# Editing an antibody against a DUF4031 domain-containing protein

A glutamate sits on a helix of the target, a DUF4031 domain-containing protein, offering a negative charge at a site that also holds prolines, a methionine and several arginines. The binder is an antibody Fv. All structures and binding effects described here are computed predictions rather than measurements.

Target sequence: MTVYIDPPAWPGHGRMWSHLVSDASFDELHAFAARLGVPRRAFERDHYDIPEHRYADAVRAGAVEVGSREVVRLLRAAGLRRRKGRAQRRSS

Starting design: VH: QVQLVQSGAEVKKPGSSVKVSCKASGYTSINSKVSWVRQAPGQGLEYLGIIYLYSGFTNYNEKFKGRVTITADKSTSTAYMELSSLRSEDTAVYYCARQSFVSRNGEYGKVVWGQGTMVTVSS VL: DVVMTQSPLSLPVTLGQPASISCRSSQSLQDDDGVNGLYWFQQRPGQSPRRLIYEGSKRDSGVPDRFSGSGSGTDFTLKISRVEAEDVGVYYCMQSHQFPYTFGQGTKLEIK

Folding the sequences together gives this model.
């Protein structure tokens, strides 16, 4: 069970952001983010948004550095990929 | 340790352009950003812009309104800053500064500065 | 643009005495996780700038512990507990909360 992070490459709110993902579960991801002190509101569908100044903290906590395309591959392989506008509000 | 070496001093006429290089040596990572800052003689520091090396994303201080272009060559570990339509007010020392998002030791990278490049604009 | 205002702009100090430099921003520099995008730089005569403090209060490695940063939001302070001859130079605060990043005017520290 491993948590991964890609380089700060995504602009937003005057800074650059990384994606933090799990290859196993959202529960693992939430627990990892909590240890970093990253607030739950930074969770977006299938990843946490990590600002550039917190990148090193994530790596030090055990996140494995990967490229941005690898993040998508890891999420798909784990069955965790949730695109915008997909799988939301599934009713019975 | 990363070291930054900038290109040499330049004397330019008003209306021309200058391109300053900033070469990194030692341990380098594309997971880094390079900033450009200038200092007019006897004055304070002024931020020009930044490039994120992994993505190529750039951001520029609007004060310079399209006169600044920042690029990087990943194969030579060199960043460039080009300032066009030079004016006498652009006379300054130009610095590059580089920061890795994580160092070899797993720490948030220190900011390393180049030695500075004097650009003199005179008629 | 975020305006950074330093005071004093000139700071003559007797060797061995404390020094304090104030930096105020036109808007809060604190992000969602409580971190302040505020840096302190030192520029010794004839040298490139050197970062001393990041995130408002954290010292870079190799920076003497007589340097300390404090403050939050809009008000920040750099303190030197005992000024030494090597501390002569100009000190700048800078914000990295919002682009473009902006510096204070600088505080020139001199030995009386």
């Amino acid at each position: 069970m491993t948590v991964y992070i890609d380089p700060p490459a995504w602009p937003g709110h005057g800074r650059m952001w990384s994606h933090l993902v799990s290859d196993a579960s959202f529960d693992e991801l939430h627990a990892f983010a909590a240890r970093l002190g990253v607030p739950r509101r930074a969770f977006e569908r299938d990843h946490y948004d990590i600002p550039e100044h917190r990148y090193a903290d994530a790596v030090r906590a055990g996140a494995v550095e990967v490229g941005s395309r690898e993040v998508v591959r890891l999420l798909r392989a784990a069955g965790l990929r949730r695109r915008k506008g997909r799988a939301q509000r599934r009713s019975s | 340790q990363v070291q930054l070496v900038q290109s040499g001093a330049e004397v330019k006429k008003p209306g021309s352009s200058v391109k300053v290089s900033c070469k990194a040596s030692g341990y380098t990572s594309i997971n880094s950003k390079v900033s450009w800052v200038r200092q007019a003689p006897g004055q304070g520091l002024e931020y020009l812009g930044i490039i994120y090396l992994y993505s190529g994303f750039t951001n520029y201080n609007e004060k310079f309104k399209g006169r600044v272009t920042i690029t990087a060559d990943k194969s030579t570990s060199t960043a460039y800053m080009e300032l066009s339509s030079l004016r006498s007010e652009d006379t300054a020392v130009y610095y590059c500064a580089r920061q890795s998002f994580v160092s070899r030791n797993g720490e948030y990278g220190k900011v390393v500065w180049g030695q500075g490049t004097m650009v003199t604009v005179s008629s | 643009d975020v305006v950074m205002t330093q005071s004093p702009l000139s700071l003559p100090v007797t060797l061995g005495q404390p020094a304090s430099i104030s930096c105020r921003s036109s808007q809060s520099l604190q992000d969602d996780d409580g971190v302040n995008g505020l840096y302190w730089f030192q520029q010794r005569p004839g040298q490139s700038p050197r970062r001393l403090i990041y995130e408002g209060s954290k010292r870079d490695s190799g920076v003497p512990d007589r340097f300390s940063g404090s403050g939050s939001g809009t008000d920040f302070t750099l303190k030197i507990s005992r000024v030494e001859a090597e501390d002569v130079g100009v000190y700048y605060c800078m914000q990295s909360h919002q682009f473009p990043y902006t510096f204070g005017q600088g505080t020139k520290l001199e030995i009386k």

Numbering is sequential along each chain and follows no antibody scheme. The glutamate, target Glu52, initially meets heavy-chain Lys33, Tyr52 and Phe101, while the light chain faces target Arg15, Arg41, His53 and Arg54. Each round edits the best design so far, and only improvements carry forward.

## Light-chain His97→Tyr

Problem: Does light-chain His97→Tyr give better affinity than the starting design has?

Solution: No, predicted affinity is about equal. In CDR-L3, histidine hydrogen-bonds to target Arg15, whereas tyrosine only grazes target Gly14. The salt bridge from light-chain Asp33 to target Arg54 also disappears, so neither polar contact seems decisive here. His97 stays.

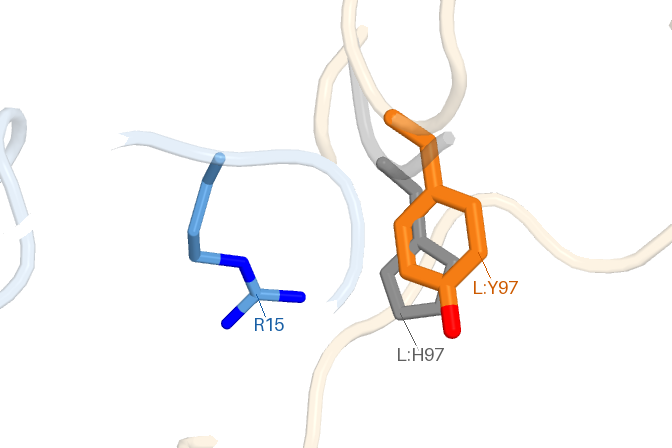
Light-chain His97→Tyr beside target Arg15, with the old side chain gray, the new one orange and the target blue. These views use one predicted model apiece and draw its polar contacts as dashes; the description keeps to bonds found in a majority of the models.

## Heavy-chain Tyr52→Phe + Phe101→Leu

Problem: After heavy-chain Tyr52→Phe + Phe101→Leu, how well does the antibody bind?

Solution: It is predicted to bind far less well. Tyr52, in CDR-H2, lies against target Met16 and Glu52 and hydrogen-bonds to the latter. Phe101, in CDR-H3, rests on target Pro8, Glu52 and Tyr55. The edits remove a hydroxyl and an aromatic ring, respectively. The variant cannot be placed reliably on the target, and either loss could be responsible.

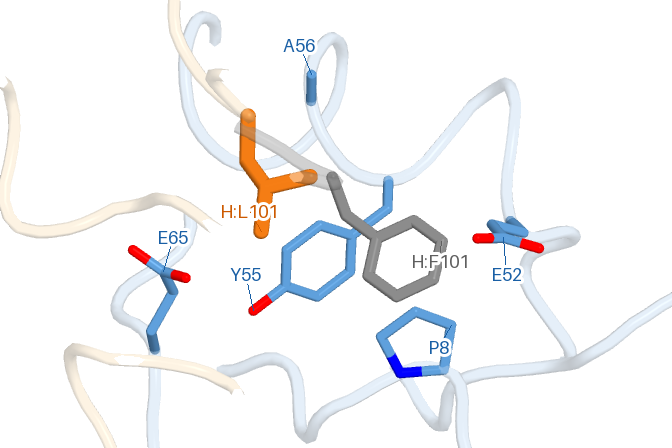
Heavy-chain Phe101→Leu with target Pro8, Glu52, Tyr55, Ala56 and Glu65.

## Heavy-chain Asn31→Ile + Tyr52→Phe

Problem: Does heavy-chain Asn31→Ile + Tyr52→Phe weaken binding?

Solution: Yes, predicted binding is much weaker. Asn31, in CDR-H1, touches target Pro7 and hydrogen-bonds to target Tyr55 and Glu65. Isoleucine's side chain cannot make such bonds, and phenylalanine again offers no hydroxyl to target Glu52. No dependable pose emerges. The recurrence casts suspicion on Tyr52→Phe without isolating it.

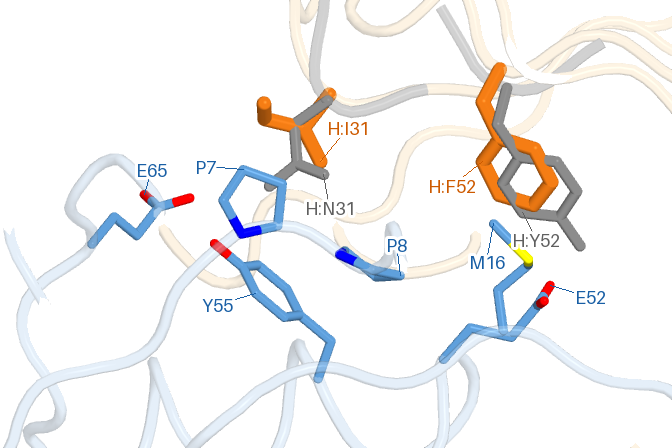
Heavy-chain Asn31→Ile + Tyr52→Phe laid onto the earlier pose, with target Pro7, Met16, Glu52, Tyr55 and Glu65.

## Heavy-chain Tyr52→Leu

Problem: What happens to affinity when heavy-chain Tyr52→Leu is introduced alone?

Solution: Predicted affinity falls sharply. Leucine is hydrophobic but has neither the flat ring nor the hydroxyl that tyrosine presents to target Met16 and Glu52. Its contacts are uncertain because the complex has no settled arrangement, but hydrophobicity alone appears insufficient.

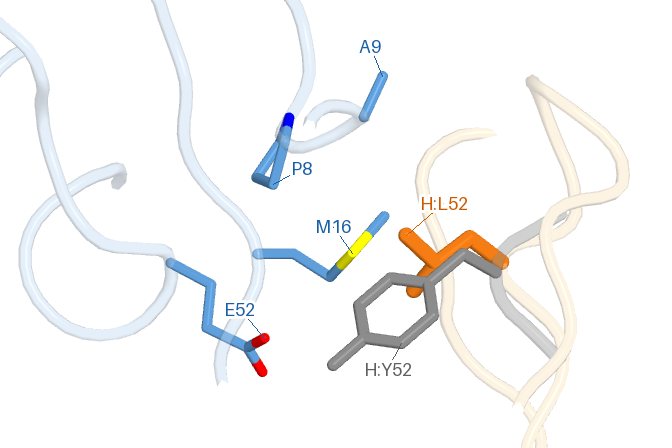
Heavy-chain Tyr52→Leu laid onto the earlier pose, with target Pro8, Ala9, Met16 and Glu52.

## Heavy-chain Tyr52→Arg

Problem: Is the heavy-chain Tyr52→Arg version a better binder than the best design so far?

Solution: No, it is predicted to be far poorer. Arginine could in principle pair with target Glu52, yet no reliable pose supports that pairing. Heavy-chain Lys33 already supplies a positive partner, and a flexible, charged side chain may be a poor substitute for a ring against target Met16.

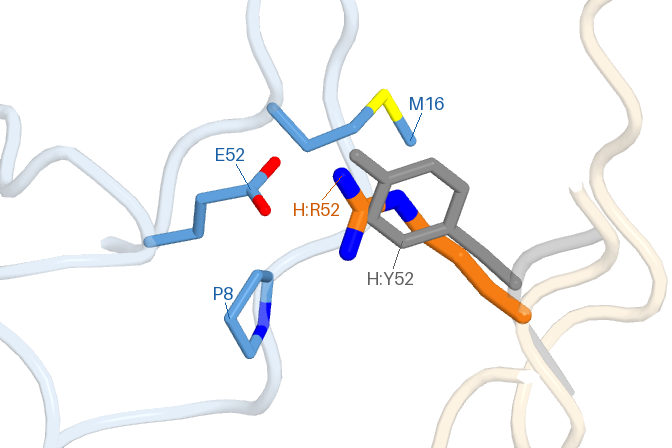
Heavy-chain Tyr52→Arg laid onto the earlier pose, with target Pro8, Met16 and Glu52.

## Heavy-chain Val102→Tyr

Problem: Does heavy-chain Val102→Tyr give better affinity than the best design so far has?

Solution: Yes, predicted affinity is better, and the edit carries forward. In CDR-H3, valine contacts Tyr55, Ala56 and Val59 on a target helix, while tyrosine keeps only Val59. Two hydrogen bonds also vanish: heavy-chain Asn31 to target Glu65, and light-chain His97 to target Arg15. A broad ring may cover Val59 better, but the contacts do not explain the gain.

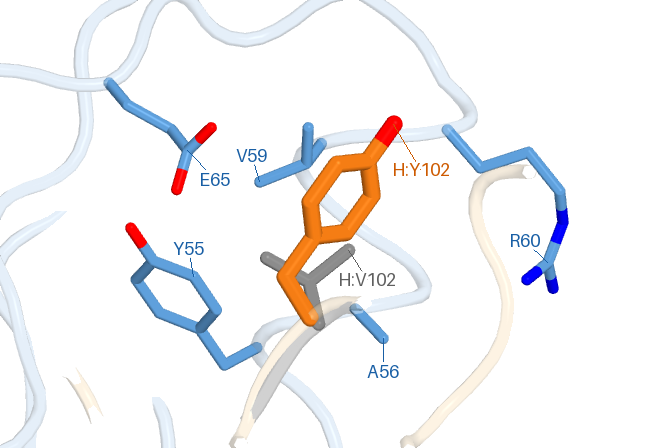
Heavy-chain Val102→Tyr with target Tyr55, Ala56, Val59, Arg60 and Glu65.

## Heavy-chain Phe101→Tyr + light-chain Asp31→Gly

Problem: After heavy-chain Phe101→Tyr + light-chain Asp31→Gly, how well does the antibody bind?

Solution: It is expected to bind less well. Tyr101 preserves phenylalanine's packing and adds a hydrogen bond to target Glu52. In CDR-L1, however, glycine gives up aspartate's salt bridge to target Arg15 and its hydrogen bond and packing with target His53, merely brushing Arg15. That loss plausibly outweighs the new bond, though the two effects cannot be separated.

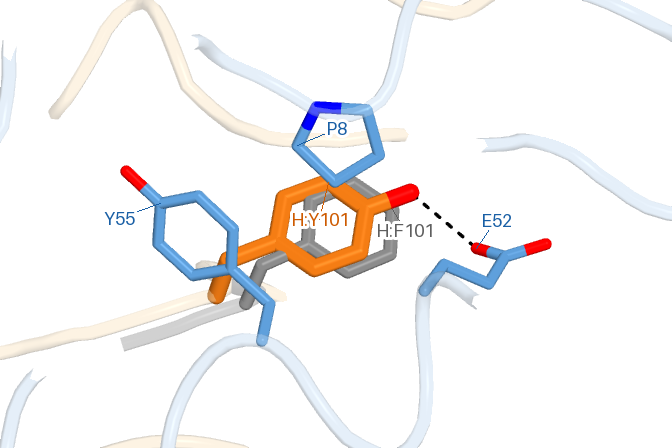
Heavy-chain Phe101→Tyr with target Pro8, Glu52 and Tyr55.

## Heavy-chain Tyr52→Ile

Problem: Does heavy-chain Tyr52→Ile weaken binding?

Solution: Yes, modelled binding weakens greatly. The variant has no trustworthy placement. Shorter and branched near the backbone, isoleucine probably cannot reproduce tyrosine's fit against target Met16, and its side chain cannot hydrogen-bond to target Glu52.

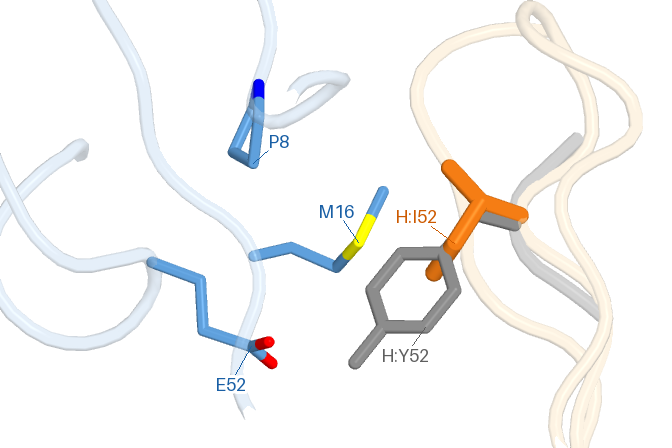
Heavy-chain Tyr52→Ile laid onto the earlier pose, with target Pro8, Met16 and Glu52.

## Light-chain Asp31→Tyr

Problem: What happens to affinity when light-chain Asp31→Tyr is introduced?

Solution: Predicted affinity rises, and the edit is kept. Aspartate's salt bridge to target Arg15 and hydrogen bond to target His53 give way to tyrosine packing against both residues. Arginine and histidine have flat groups that suit an aromatic neighbour. Covering them may be worth more than a charge pair that competes with water.

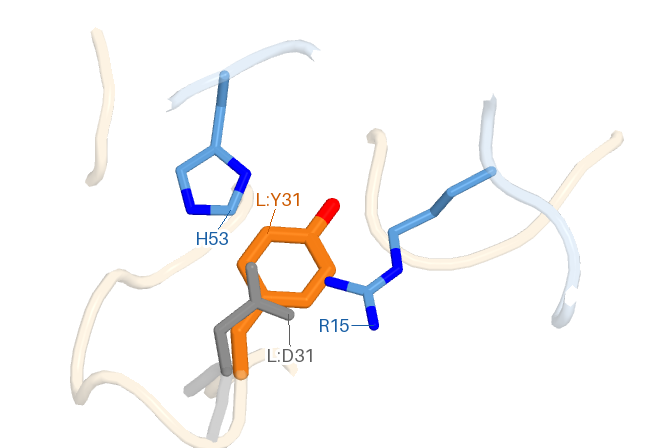
Light-chain Asp31→Tyr with target Arg15 and His53.

## Heavy-chain Tyr52→Leu on the updated design

Problem: With heavy-chain Tyr102 and light-chain Tyr31 in place, does heavy-chain Tyr52→Leu make a better binder?

Solution: No, the prediction is again far poorer. Without tyrosine's contacts to target Met16 and Glu52, the antibody's position is once more uncertain. The gains elsewhere apparently cannot compensate.

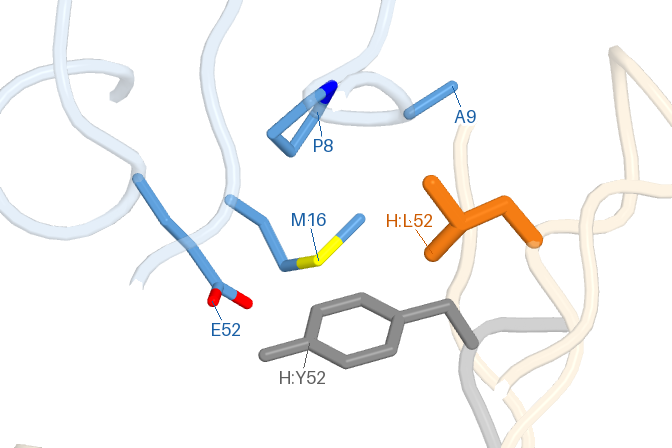
Heavy-chain Tyr52→Leu with target Pro8, Ala9, Met16 and Glu52.

## Heavy-chain Phe101→Leu + light-chain Tyr31→Leu

Problem: Does heavy-chain Phe101→Leu + light-chain Tyr31→Leu improve affinity?

Solution: No, computed affinity is poorer. Leu101 retains target Pro8 and Glu52 but loses Tyr55, while Leu31 retains target His53 but loses Arg15. Light-chain Asp32 also loses its salt bridge to target Arg41, although heavy-chain Lys33 gains packing with target Glu52 and light-chain His97 gains a backbone hydrogen bond to target Arg15. The rings seem to span neighbours that leucine cannot, but neither edit can be blamed alone.

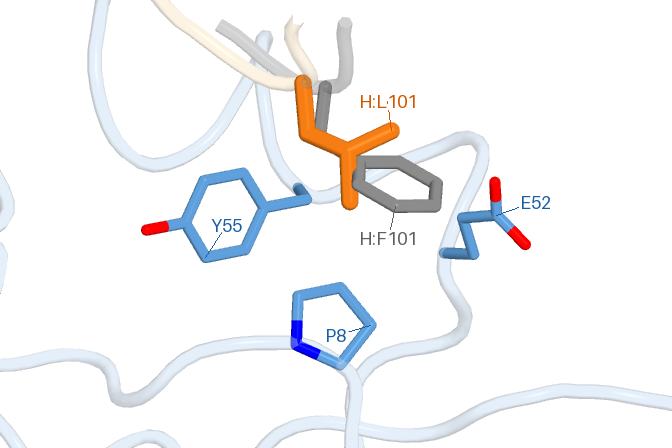
Heavy-chain Phe101→Leu with target Pro8, Glu52 and Tyr55.

## Heavy-chain Tyr52→Thr + Gly106→Asp

Problem: After heavy-chain Tyr52→Thr + Gly106→Asp, how well does the antibody bind?

Solution: It is predicted to bind less well. Threonine sits against target Ala9 and Met16 but loses Glu52. In CDR-H3, Gly106 only skims target Arg60, and aspartate finds no lasting partner despite its complementary charge. New hydrogen bonds link heavy-chain Ser103 to target Glu65, and heavy-chain Ser55 and Tyr108 to the target backbone at Ala9 and Ala56. Losing Glu52 may outweigh these, though Asp106 could contribute.

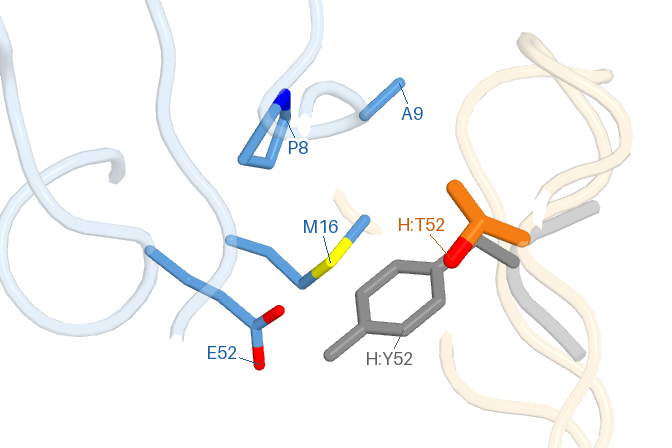
Heavy-chain Tyr52→Thr with target Pro8, Ala9, Met16 and Glu52.

## Heavy-chain Tyr54→Pro + light-chain Asp32→Tyr

Problem: Does heavy-chain Tyr54→Pro + light-chain Asp32→Tyr weaken binding?

Solution: Yes, predicted binding drops steeply. Proline keeps contact with target Pro7 but loses tyrosine's hydrogen bond to the target Ser68 backbone. Light-chain Tyr32 trades the salt bridge with target Arg41 for packing against target Pro39. Heavy-chain Asn31 also loses its bond to target Tyr55, and heavy-chain Ser55 leaves target Ala9. Proline may distort CDR-H2, but the lost charge pair could matter too.

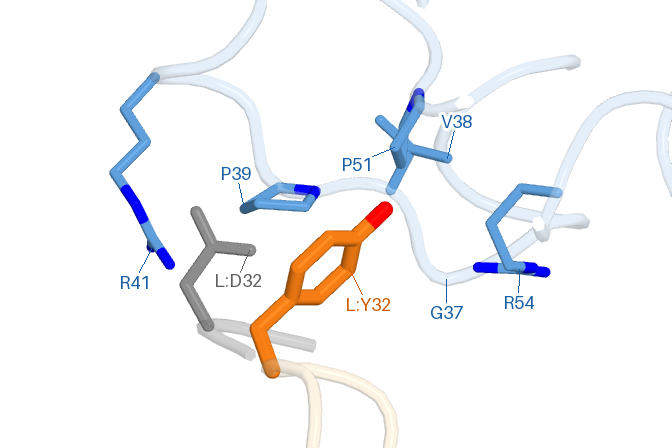
Light-chain Asp32→Tyr with target residues including Pro39, Arg41 and Arg54.

## Heavy-chain Ser55→Trp

Problem: What happens to affinity when heavy-chain Ser55→Trp is introduced?

Solution: Computed affinity falls a long way. This CDR-H2 serine rests against target Ala9, and tryptophan additionally reaches target Trp10 and Ser68. The added contacts do not explain the drop, but so large a ring may be costly to accommodate.

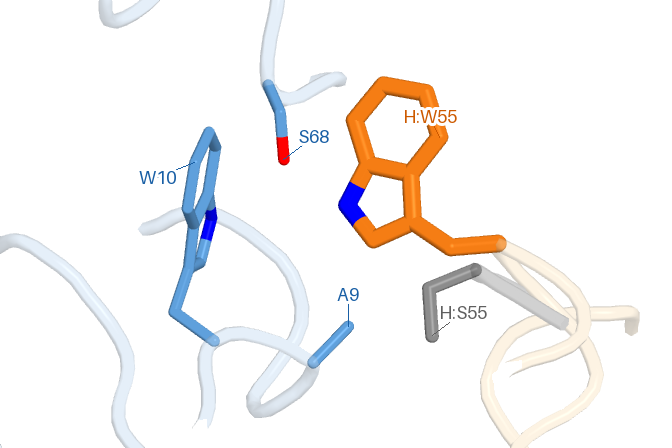
Heavy-chain Ser55→Trp with target Ala9, Trp10 and Ser68.

## Heavy-chain Ser55→Tyr

Problem: Is the heavy-chain Ser55→Tyr version a better binder than the best design so far?

Solution: No, it is predicted to be much poorer. Tyrosine keeps target Ala9 and hydrogen-bonds to target Ser68, while heavy-chain Asn31 regains its bond to target Glu65. However, hydrogen bonds from heavy-chain Tyr54 to the Ser68 backbone and from light-chain Asp33 to target His53 disappear. As with tryptophan, bulk here seems to disturb the fit.

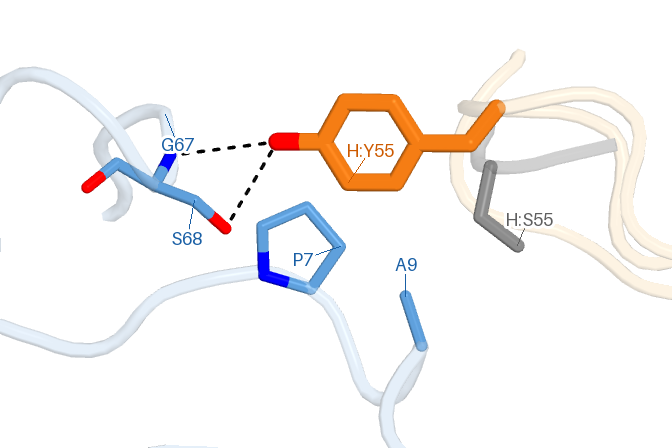
Heavy-chain Ser55→Tyr with target Pro7, Ala9, Gly67 and Ser68.

## Heavy-chain Phe57→Tyr + light-chain Phe99→Leu

Problem: Does heavy-chain Phe57→Tyr + light-chain Phe99→Leu improve affinity?

Solution: Yes, predicted affinity is better, and both edits carry forward. In CDR-H2, Tyr57 covers target Pro11 and Met16 as phenylalanine does. In CDR-L3, Phe99 has no stable target contact, whereas the Leu99 backbone hydrogen-bonds to the backbone of target Gly14, which light-chain Gln98 now touches too. Leucine may let the loop settle closer, but the credit belongs to the pair.

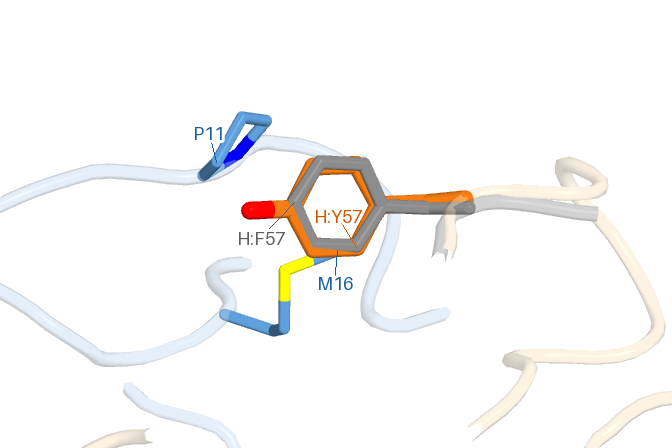
Heavy-chain Phe57→Tyr with target Pro11 and Met16.

## Light-chain His97→Tyr on the updated design

Problem: After light-chain His97→Tyr in the altered CDR-L3, how well does the antibody bind?

Solution: It is expected to bind about as well as before. Histidine now only brushes target Gly14 and Arg15, while tyrosine lies against Arg15. The closer contact brings no evident benefit, so His97 stays.

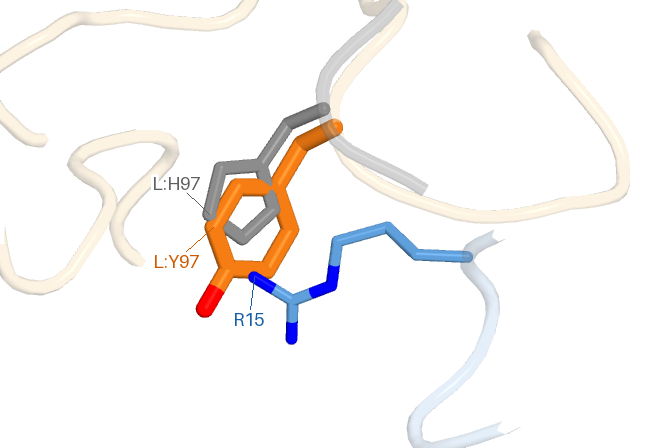
Light-chain His97→Tyr with target Arg15.

## Heavy-chain Tyr108→Ser

Problem: Does heavy-chain Tyr108→Ser weaken binding?

Solution: No, predicted binding looks unaffected. This CDR-H3 tyrosine rests on target Ala56, whereas serine scarcely reaches target Ala56 and Arg60. Heavy-chain Asn31 regains its hydrogen bond to target Glu65, so either that compensates or the ring may contribute little. Tyr108 stays.

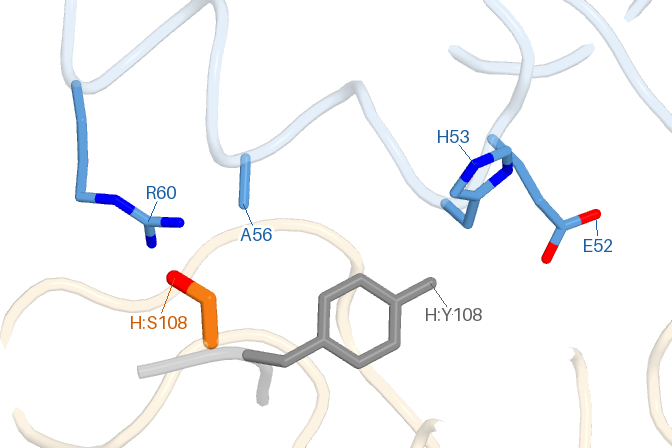
Heavy-chain Tyr108→Ser with target Glu52, His53, Ala56 and Arg60.

## What this target wants

The best design overall combines heavy-chain Phe57→Tyr + Val102→Tyr with light-chain Asp31→Tyr + Phe99→Leu. It is predicted to bind far better than the start, with a confidently modelled interface.

Final design: VH: QVQLVQSGAEVKKPGSSVKVSCKASGYTSINSKVSWVRQAPGQGLEYLGIIYLYSGYTNYNEKFKGRVTITADKSTSTAYMELSSLRSEDTAVYYCARQSFYSRNGEYGKVVWGQGTMVTVSS VL: DVVMTQSPLSLPVTLGQPASISCRSSQSLQYDDGVNGLYWFQQRPGQSPRRLIYEGSKRDSGVPDRFSGSGSGTDFTLKISRVEAEDVGVYYCMQSHQLPYTFGQGTKLEIK

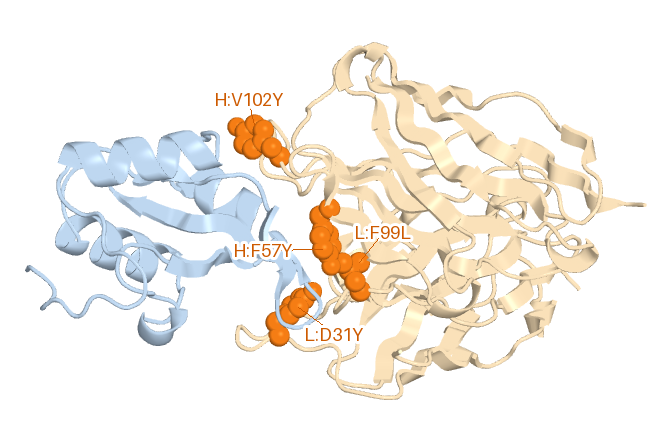
The final complex, with the target pale blue, the binder pale orange and side chains that differ from the start as orange spheres.

Above all, the predictions favor tyrosine at heavy-chain 52, apparently because it both packs against target Met16 and hydrogen-bonds to target Glu52. Around that glutamate, the best design also retains positive heavy-chain Lys33, which is never edited, and aromatic Phe101, which is edited only in pairs.

They also favor tyrosine at heavy-chain 102, against target Val59, and at light-chain 31, against target Arg15 and His53. Heavy-chain Tyr57 and light-chain Leu99 are supported together. More tentatively, so is keeping heavy-chain Tyr54 for its hydrogen bond to target Ser68 and acidic light-chain Asp32 for target Arg41. Light-chain 97 and heavy-chain 108 tolerate the replacements tried.

The predictions argue against replacing heavy-chain Tyr52, even with a charge complementary to the glutamate, and against exchanging small heavy-chain Ser55 for a bulky aromatic, even one that makes new contacts.